The target is a DUF2158 domain-containing protein.

Target sequence: MIKDKEYLATLSQKPTRATDFKVGDKVTFTNDNGVVFTGLKVIGFSTAPFNGRFIHLDTDCYWMPKRPDQLTLEQ

Starting nanobody (VHH), numbered sequentially along the chain: QVQLQESGGGLVQAGGSLRLSCAASGRTSSIFAMAWFRQTPGKEREFVAAINLYYGSTLYADSVKGRLTISRGNAKNTVSLQMNVLKPDDTAVYYCAAGVDYSKRESGYWGQGTQVTVSS

The two are predicted to dock like this:
Amino acid sequence: MIKDKEYLATLSQKPTRATDFKVGDKVTFTNDNGVVFTGLKVIGFSTAPFNGRFIHLDTDCYWMPKRPDQLTLEQ
Amino acid sequence: QVQLQESGGGLVQAGGSLRLSCAASGRTSSIFAMAWFRQTPGKEREFVAAINLYYGSTLYADSVKGRLTISRGNAKNTVSLQMNVLKPDDTAVYYCAAGVDYSKRESGYWGQGTQVTVSS
């Protein structure tokens, strides 16, 4: 699916909450159901975080931000 | 391949209530979450609420907390957004969204949207 460019343009390129993750980081994402997605990239940070979620990844579900505890830096 | 159909939008006076529904069809067995977003013309699409379909846990934007309630509907793969004490600022197109987790890919889908208009 083609990502929504207007939505993605609203994301901050700098962390909007405290974290060591930065745009361009390669990450492994484990969702709350234990499903693992590897080889993902941090693409931005939400300006309106909710429930500790503020880190956006380059998945087709780009509009759902992640918490830092769901992510592990790769390499 | 998930299709989403919103319903329940309309015109309502400030202080009133509406109930939105969204039904998912297609390959729905791996939907992990459903959510509502809203958008006014010329502004960015903003998060409203989400629900985890496995565990039932909910998330809300601060701007709607206490007034809007997301819940699982009676039909499978259906969610509702109960909207109370509506304000003119709640006027927007409301989009249903679904997240699907596959072992290799997290996929996202949008509905076409339903208009909510709150008059003073």

All structures and binding effects described here were inferred by computation, and none was observed in an experiment.

The first variant carried Asp101→Tyr in CDR3, where the aspartate hydrogen-bonded to the target's Asn31. The calculation had no clear preference, and the starting design remained the template on which mutations were made. The tyrosine packed against target Asn31 and Phe37, while the binder's Glu106 lost its contact with that phenylalanine. The added aromatic packing may simply have offset the interactions given up.

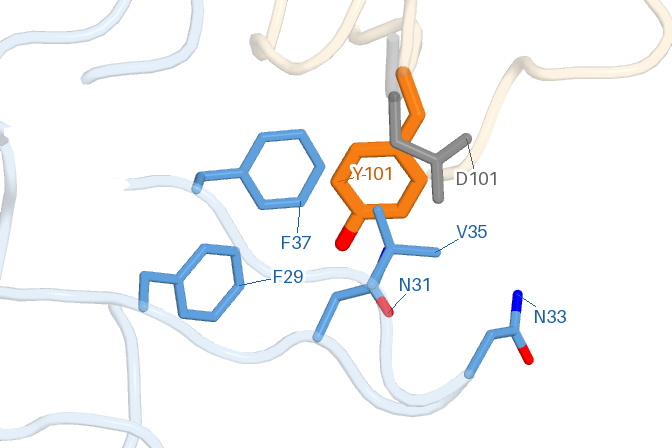
Asp101→Tyr near target Asn31 and Phe37, with the old side chain in gray, the new one in orange and target residues in blue. These views use one predicted model apiece and draw its polar contacts as dashes; the discussion ignores those that don't recur across predictions.

Ala97→Leu/Ala98→Trp/Arg105→Asn/Tyr109→Met changed both ends of CDR3. Ala97 had packed against the target's Trp63 and Ala98 had grazed it, Arg105 had brushed target Phe37, and Tyr109 had made no lasting contact. The result was a large predicted loss, and the variant was dropped. It could not be placed reliably on the target. Replacing small alanines with bulky residues may have filled the space Trp63 needed, although no single mutation can be blamed.

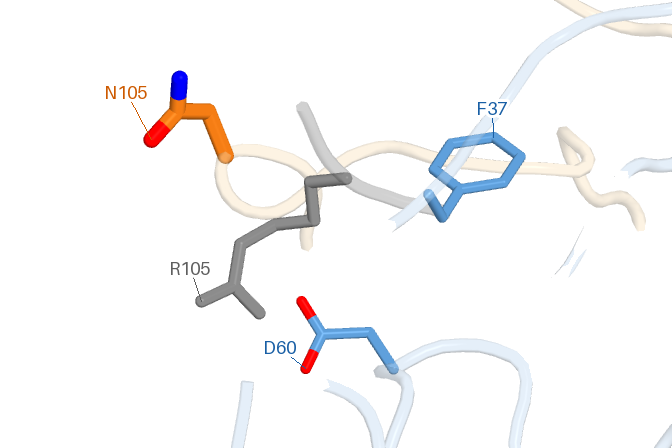
Arg105→Asn near target Phe37 and Asp60, with the variant laid onto the template's pose.

In Ala50→Asp/Asp101→Arg/Arg105→Lys/Ser107→Arg, the main contact at stake was again the hydrogen bond from Asp101 to target Asn31. The other residues touched the target only lightly: Ala50 of CDR2 at Met64, Arg105 at Phe37, and Ser107 at Asp60 and Cys61. This combination was disfavored by the calculation, so the template stood. With no dependable model of the complex, the cause is uncertain. One possibility is that the new charges were costly to bury beside nonpolar target residues.

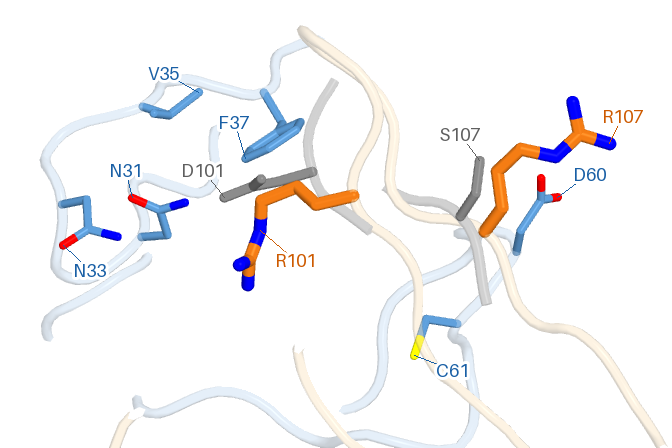
Asp101→Arg and Ser107→Arg with target Asn31, Phe37, Asp60 and Cys61.

Asn52→Ile/Asp101→Asn/Glu106→Leu/Gly108→Ala came next. Asn52 in CDR2 had no persistent contact, Asp101 bonded to target Asn31, and Gly108 skimmed target Asp60 and Cys61. Glu106 packed on the target's Phe37, Thr59 and Cys61, hydrogen-bonded to Thr59, paired its backbone with that of Asp60, and formed a salt bridge with Lys66. The variant was far superior by the score and became the template.

Leu106 packed on target Phe29, Phe37 and Thr59 and made a backbone hydrogen bond with Cys61. Ile52 settled against target Phe50, Asn51, Arg53 and Met64, Ala108 rested on Cys61, and Asn101 kept only light contacts. Elsewhere in CDR2, Ala50 gained packing on target Phe50, while Tyr55 and Ser57 gained hydrogen bonds to target Asp32 and Asn51, respectively. A leucine plausibly suits a pair of phenylalanine rings better than a carboxylate does, even at the price of a salt bridge, but the gain belongs to the whole set.

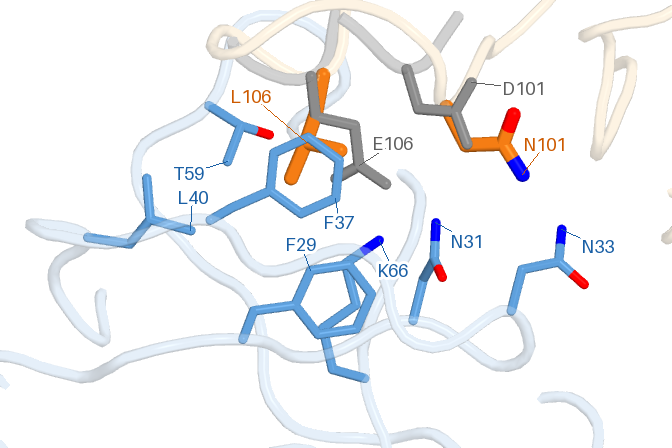
Glu106→Leu and Asp101→Asn with target Phe29, Asn31, Asn33, Phe37, Thr59 and Lys66.

Leu59→Thr altered a CDR2 residue that lay against the target's Ala48 and Phe50. It brought a predicted gain and was carried into the template. The threonine still packed on Phe50 and added a hydrogen bond to the backbone of target Pro49, although binder residues 105 and 106 lost their backbone bonds to target Asp60 and Cys61. A shorter side chain with a hydroxyl probably fitted this edge of the site better, offering both packing and a polar partner.

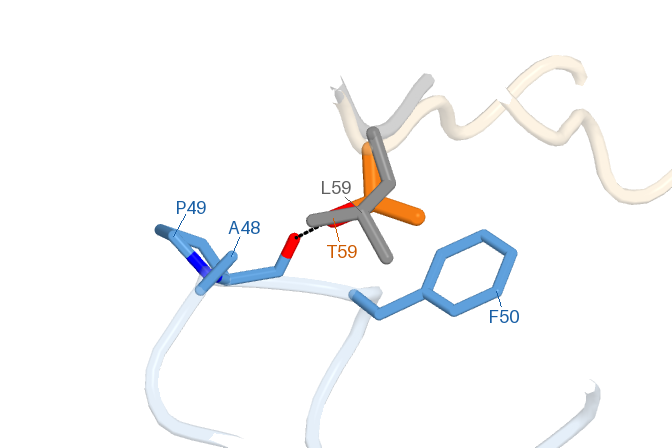
Leu59→Thr beside target Ala48, Pro49 and Phe50.

Phe32→Tyr/Met34→Tyr/Ala50→Ile/Ser107→Asp involved all three CDRs. In CDR1, Phe32 had packed on target Met64 and Met34 had just reached Trp63. Ala50 had packed on target Phe50 and Trp63, and Ser107 had lightly touched Asp60 and Cys61. The calculation strongly disfavored the variant, which yielded no trustworthy pose and was set aside. Extra bulk around Trp63 is one candidate cause, and a new negative charge near the target's Asp60 is another.

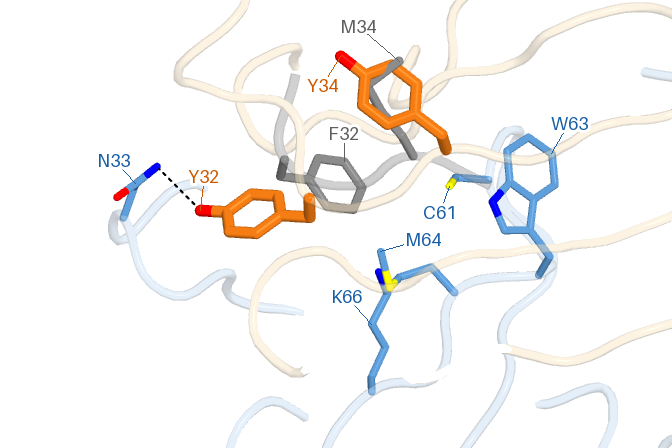
Phe32→Tyr and Met34→Tyr with target Asn33, Cys61, Trp63, Met64 and Lys66.

Val100→Asp changed a CDR3 residue that had no stable contact with the target. This variant was far inferior by the score, and the template kept its valine. The aspartate found no steady partner either, but contacts moved around it. The binder's Ile52 left target Arg53 and Met64, and Tyr55 lost its bond to Asp32. Meanwhile the binder's Phe32 met target Arg53, its framework Phe37 met Tyr62, and Asn101 formed a backbone bond with Asp32. The effect was presumably indirect and tied to this template's arrangement of loops, but the contacts do not explain its size.

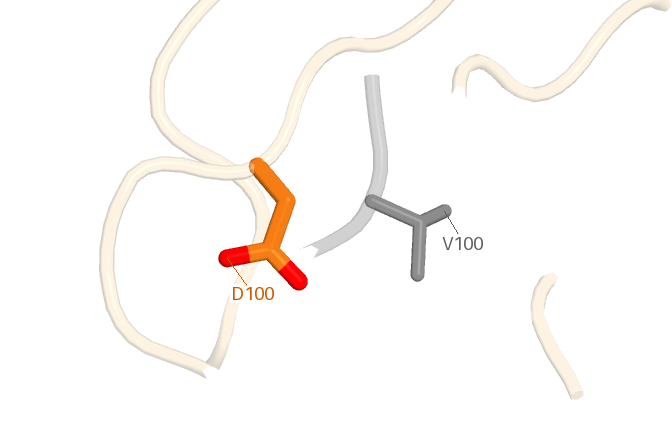
Val100→Asp, with no target residue close enough to be drawn.

Ile51→Leu exchanged one isomer for another at a CDR2 position that only grazed target Phe50. The score was essentially unmoved, and Ile51 was retained. The leucine made no consistent contact, which suggests that the original touch had contributed little.

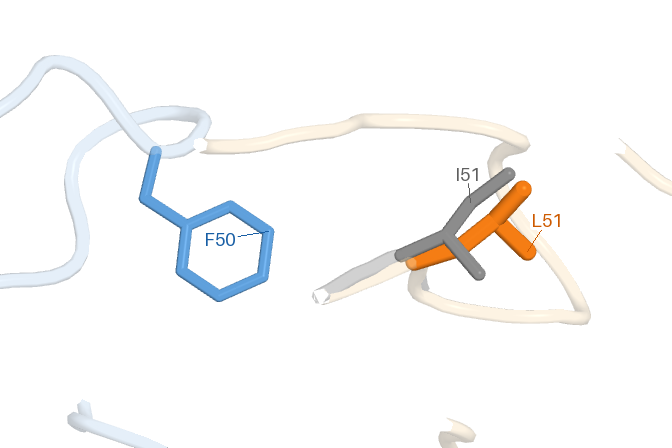
Ile51→Leu near target Phe50.

Ser29→Asp placed a charge in CDR1, where the serine had no regular contact with the target. The calculation was indifferent to it, and the template stayed as it was. The aspartate also remained clear of the target, probably in solvent, where a charge costs little.

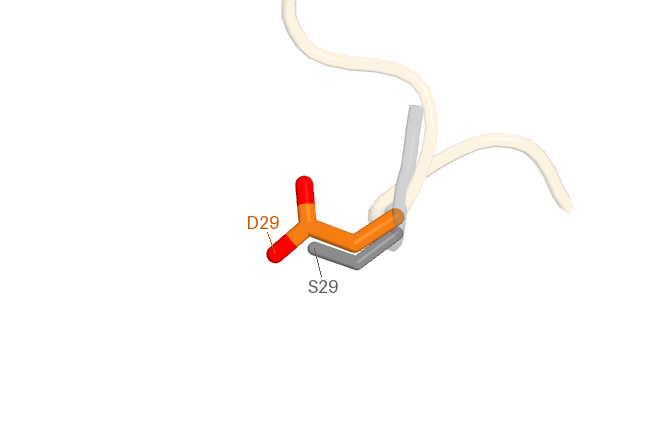
Ser29→Asp, with no target residue within drawing range.

Ala50→Met/Tyr55→Lys/Thr59→Tyr/Gly99→Leu fell mostly in CDR2. Ala50 had packed on target Phe50 and Trp63, Tyr55 had hydrogen-bonded to Asp32, and Thr59 had engaged Phe50 and the Pro49 backbone. Gly99 in CDR3 had lain at the fringe of target Cys61 and Trp63. A large predicted loss followed, and none of the mutations was kept. No convincing complex emerged. Enlarging residues 50, 59 and 99 together may have crowded the interface, though their effects cannot be separated from the loss of Tyr55.

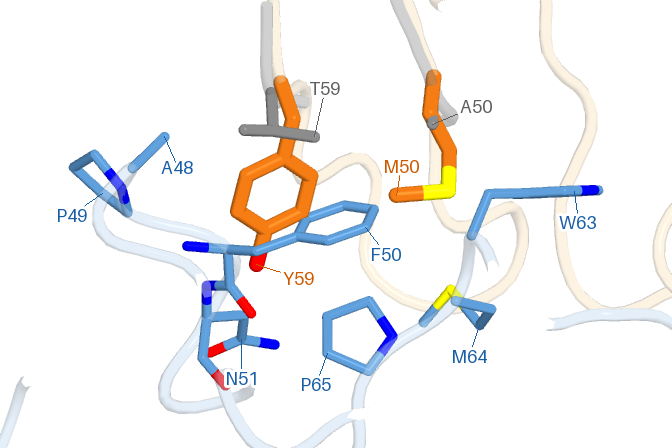
Thr59→Tyr and Ala50→Met near target Pro49, Phe50, Trp63 and Met64, with the variant laid onto the template's pose.

Leu106→Ser replaced the CDR3 side chain that packed on the target's Phe29, Phe37 and Thr59. The variant was inferior by the score, so the leucine stayed. Serine gave up that packing and merely brushed target Asp60, and a new contact between the binder's Phe37 and target Tyr62 did not make up for it. Because this mutation came alone, it is good evidence that the model rewards a sizable nonpolar side chain on this aromatic patch.

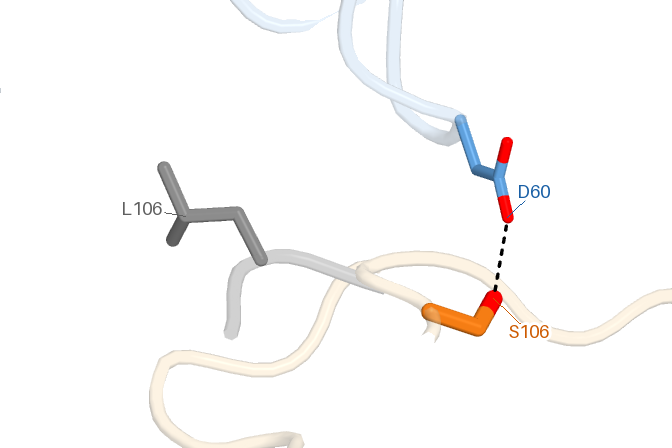
Leu106→Ser near target Asp60, with the template laid onto the variant's pose.

Ala33→Ser/Ile52→Asn/Val100→Asp/Arg105→Thr combined new mutations with the starting residue at 52 and the aspartate already tried at 100. Ala33 in CDR1 had packed on target Trp63, and Ile52 on Phe50, Arg53 and Met64. Val100 had no steady partner, and Arg105 had only skimmed target Phe37. The combination was favored by the calculation and became the template.

The binder shifted on the target. Ser33 hydrogen-bonded to Trp63 and packed on Met64, Asn52 kept contact with Phe50, and Asp100 and Thr105 lightly touched Met64 and Phe37, respectively. The binder's Phe32 and Phe37 gained packing on target Arg53 and Tyr62, while its Ala50 left Phe50. Framework Glu44 lost a backbone bond to target Lys5, moved away from the like-charged Asp4 and came to rest on Lys3. The serine's hydrogen bond and the relief of repulsion may both have helped, but neither was tested alone. Asp100, costly by itself, was evidently tolerated with these neighbors and in this pose.

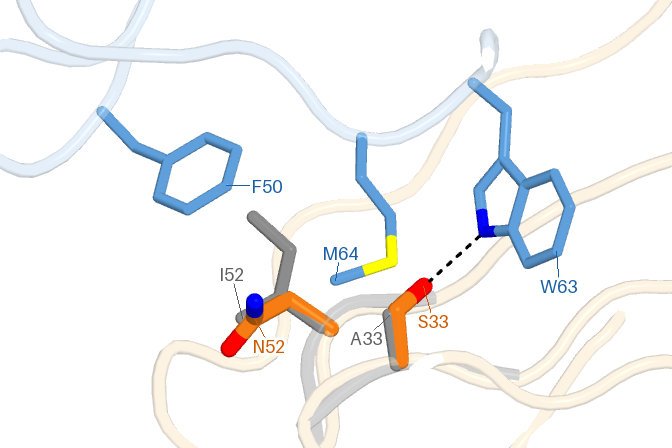
Ile52→Asn and Ala33→Ser with target Phe50, Trp63 and Met64, the previous template laid onto the variant's pose.

Thr59→Lys/Ala97→Tyr/Ser103→Thr/Ser107→Val was made on the shifted complex, in which the binder's Thr59 now packed on Thr10 of a target helix. Ala97 lay against target Trp63, Ser103 made a backbone hydrogen bond to Asn31, and Ser107 grazed Asp60 and Cys61. The variant was heavily disfavored by the calculation and was discarded. Its binding mode could not be predicted with confidence. Tyrosine at 97 may have obstructed Trp63, as was suspected of leucine, and the long lysine at 59 may also have fitted poorly.

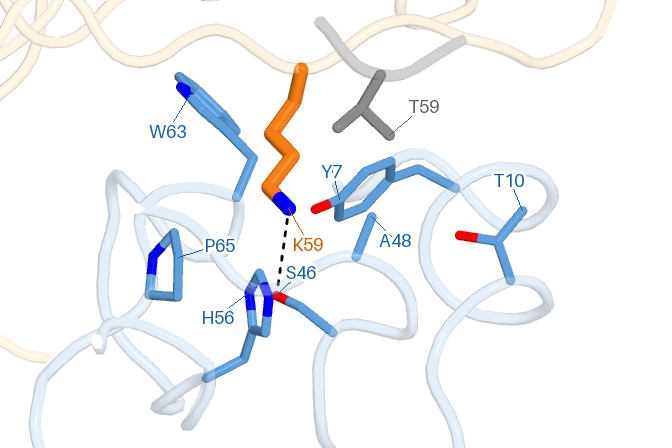
Thr59→Lys with surrounding target residues, including Tyr7, Thr10, Ala48 and Trp63.

Thr59→Leu restored the starting residue where the threonine packed on target Thr10. The predicted loss was large, and the template kept Thr59. The leucine packed on target Tyr7 instead. Threonine had now outscored leucine in two poses with different partners, so its compact, polar character probably mattered more than the particular bond to Pro49.

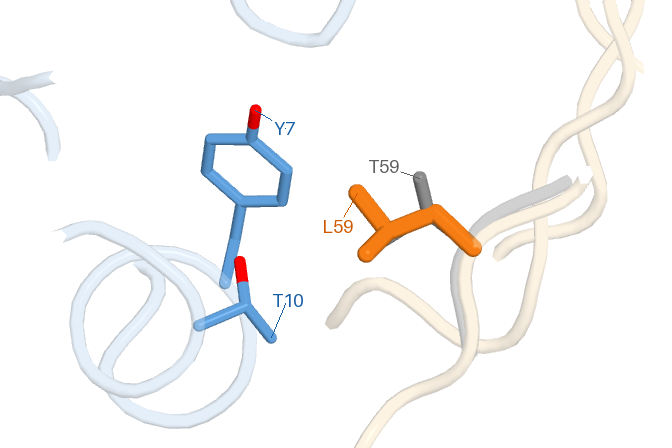
Thr59→Leu beside target Tyr7 and Thr10.

Ser33→Ala/Ser57→Ile/Asn101→Asp/Leu106→Ser touched several parts of the interface. Ser33 had bonded to target Trp63 and packed on Met64, and Ser57 of CDR2 had packed on Phe50. Asn101 had hydrogen-bonded to target Asn31 and Asp32, and Leu106 had covered Phe29, Phe37, Leu40 and Thr59. The variant proved inferior by the score and was not adopted.

Ala33 packed on Trp63 without the hydrogen bond, Ile57 only grazed target Ala48 and Pro49, and Ser106 held on to just Phe37 and Thr59. Asp101 kept its backbone bonds and gained salt bridges with target Arg53 and Lys66 and a hydrogen bond to Gln70, but it sat close to the like-charged Asp32. The binder's Glu44, Ala50 and Ala108 also lost packing. The new salt bridges apparently did not offset these costs, of which only Leu106→Ser had been tested separately.

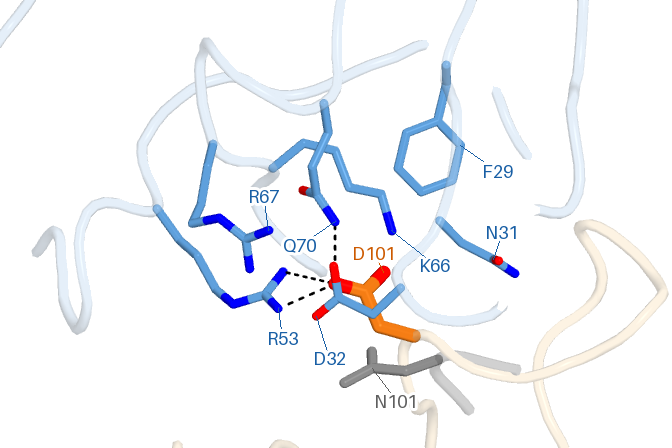
Asn101→Asp among target Asn31, Asp32, Arg53, Lys66 and Gln70.

Ala35→Glu changed a CDR1 residue that packed on the target's Trp63. The calculation disfavored it strongly, and the alanine was retained. No reliable pose was found. The glutamate most likely brought both excess bulk and a poorly solvated charge into the space that received the tryptophan ring.

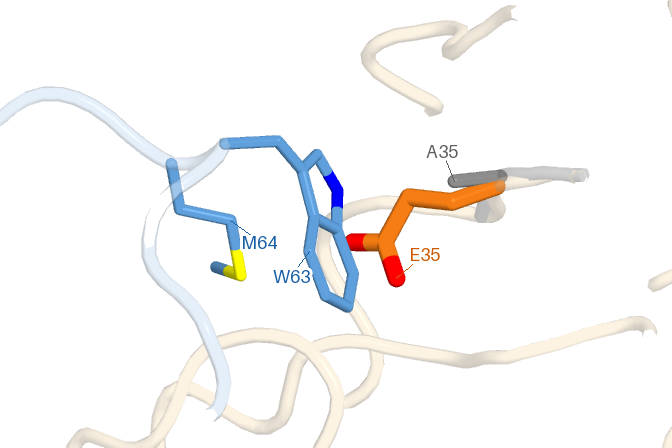
Ala35→Glu beside target Trp63 and Met64, with the variant laid onto the template's pose.

The best design overall was the template produced by Ala33→Ser/Ile52→Asn/Val100→Asp/Arg105→Thr. It was far superior to the starting nanobody by the score, and its interface was predicted with confidence. Its net changes from the start were Ala33→Ser/Leu59→Thr/Val100→Asp/Asp101→Asn/Arg105→Thr/Glu106→Leu/Gly108→Ala.

Final sequence: QVQLQESGGGLVQAGGSLRLSCAASGRTSSIFSMAWFRQTPGKEREFVAAINLYYGSTTYADSVKGRLTISRGNAKNTVSLQMNVLKPDDTAVYYCAAGDNYSKTLSAYWGQGTQVTVSS

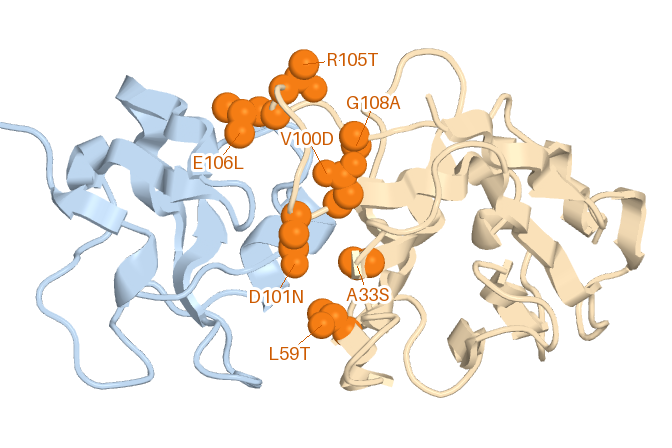
The whole final complex, with the target in pale blue, the binder in pale orange and the side chains that differ from the start as orange spheres.

For this target, the predictions favored a binder that left room for Trp63. In the final model that tryptophan was surrounded by the binder's small Ala35, Ala50, Ala97 and Ala108, its aromatic Phe37, and the hydrogen-bonding Ser33. They also favored a nonpolar residue such as leucine at binder position 106, covering target Phe29, Phe37 and Leu40, and a compact threonine over leucine at 59. These two choices had the support of single mutations.

The other contacts were less directly tested. Binder residues 101 to 103 made backbone hydrogen bonds along the target's Asn31–Asn33 loop, with a neutral Asn101 avoiding repulsion from Asp32. The binder's Asn52, Tyr55 and Ser57 gathered around target Phe50, its Phe32 lay on Arg53 and Met64, and its framework met the target's N-terminal segment.

The predictions argued against bulky or charged replacements at binder positions 35, 50 and 97, although only position 35 was tested alone, and against shrinking Leu106 to serine. Asp100 was accepted only together with other mutations, so it should not be assumed to transfer to another design.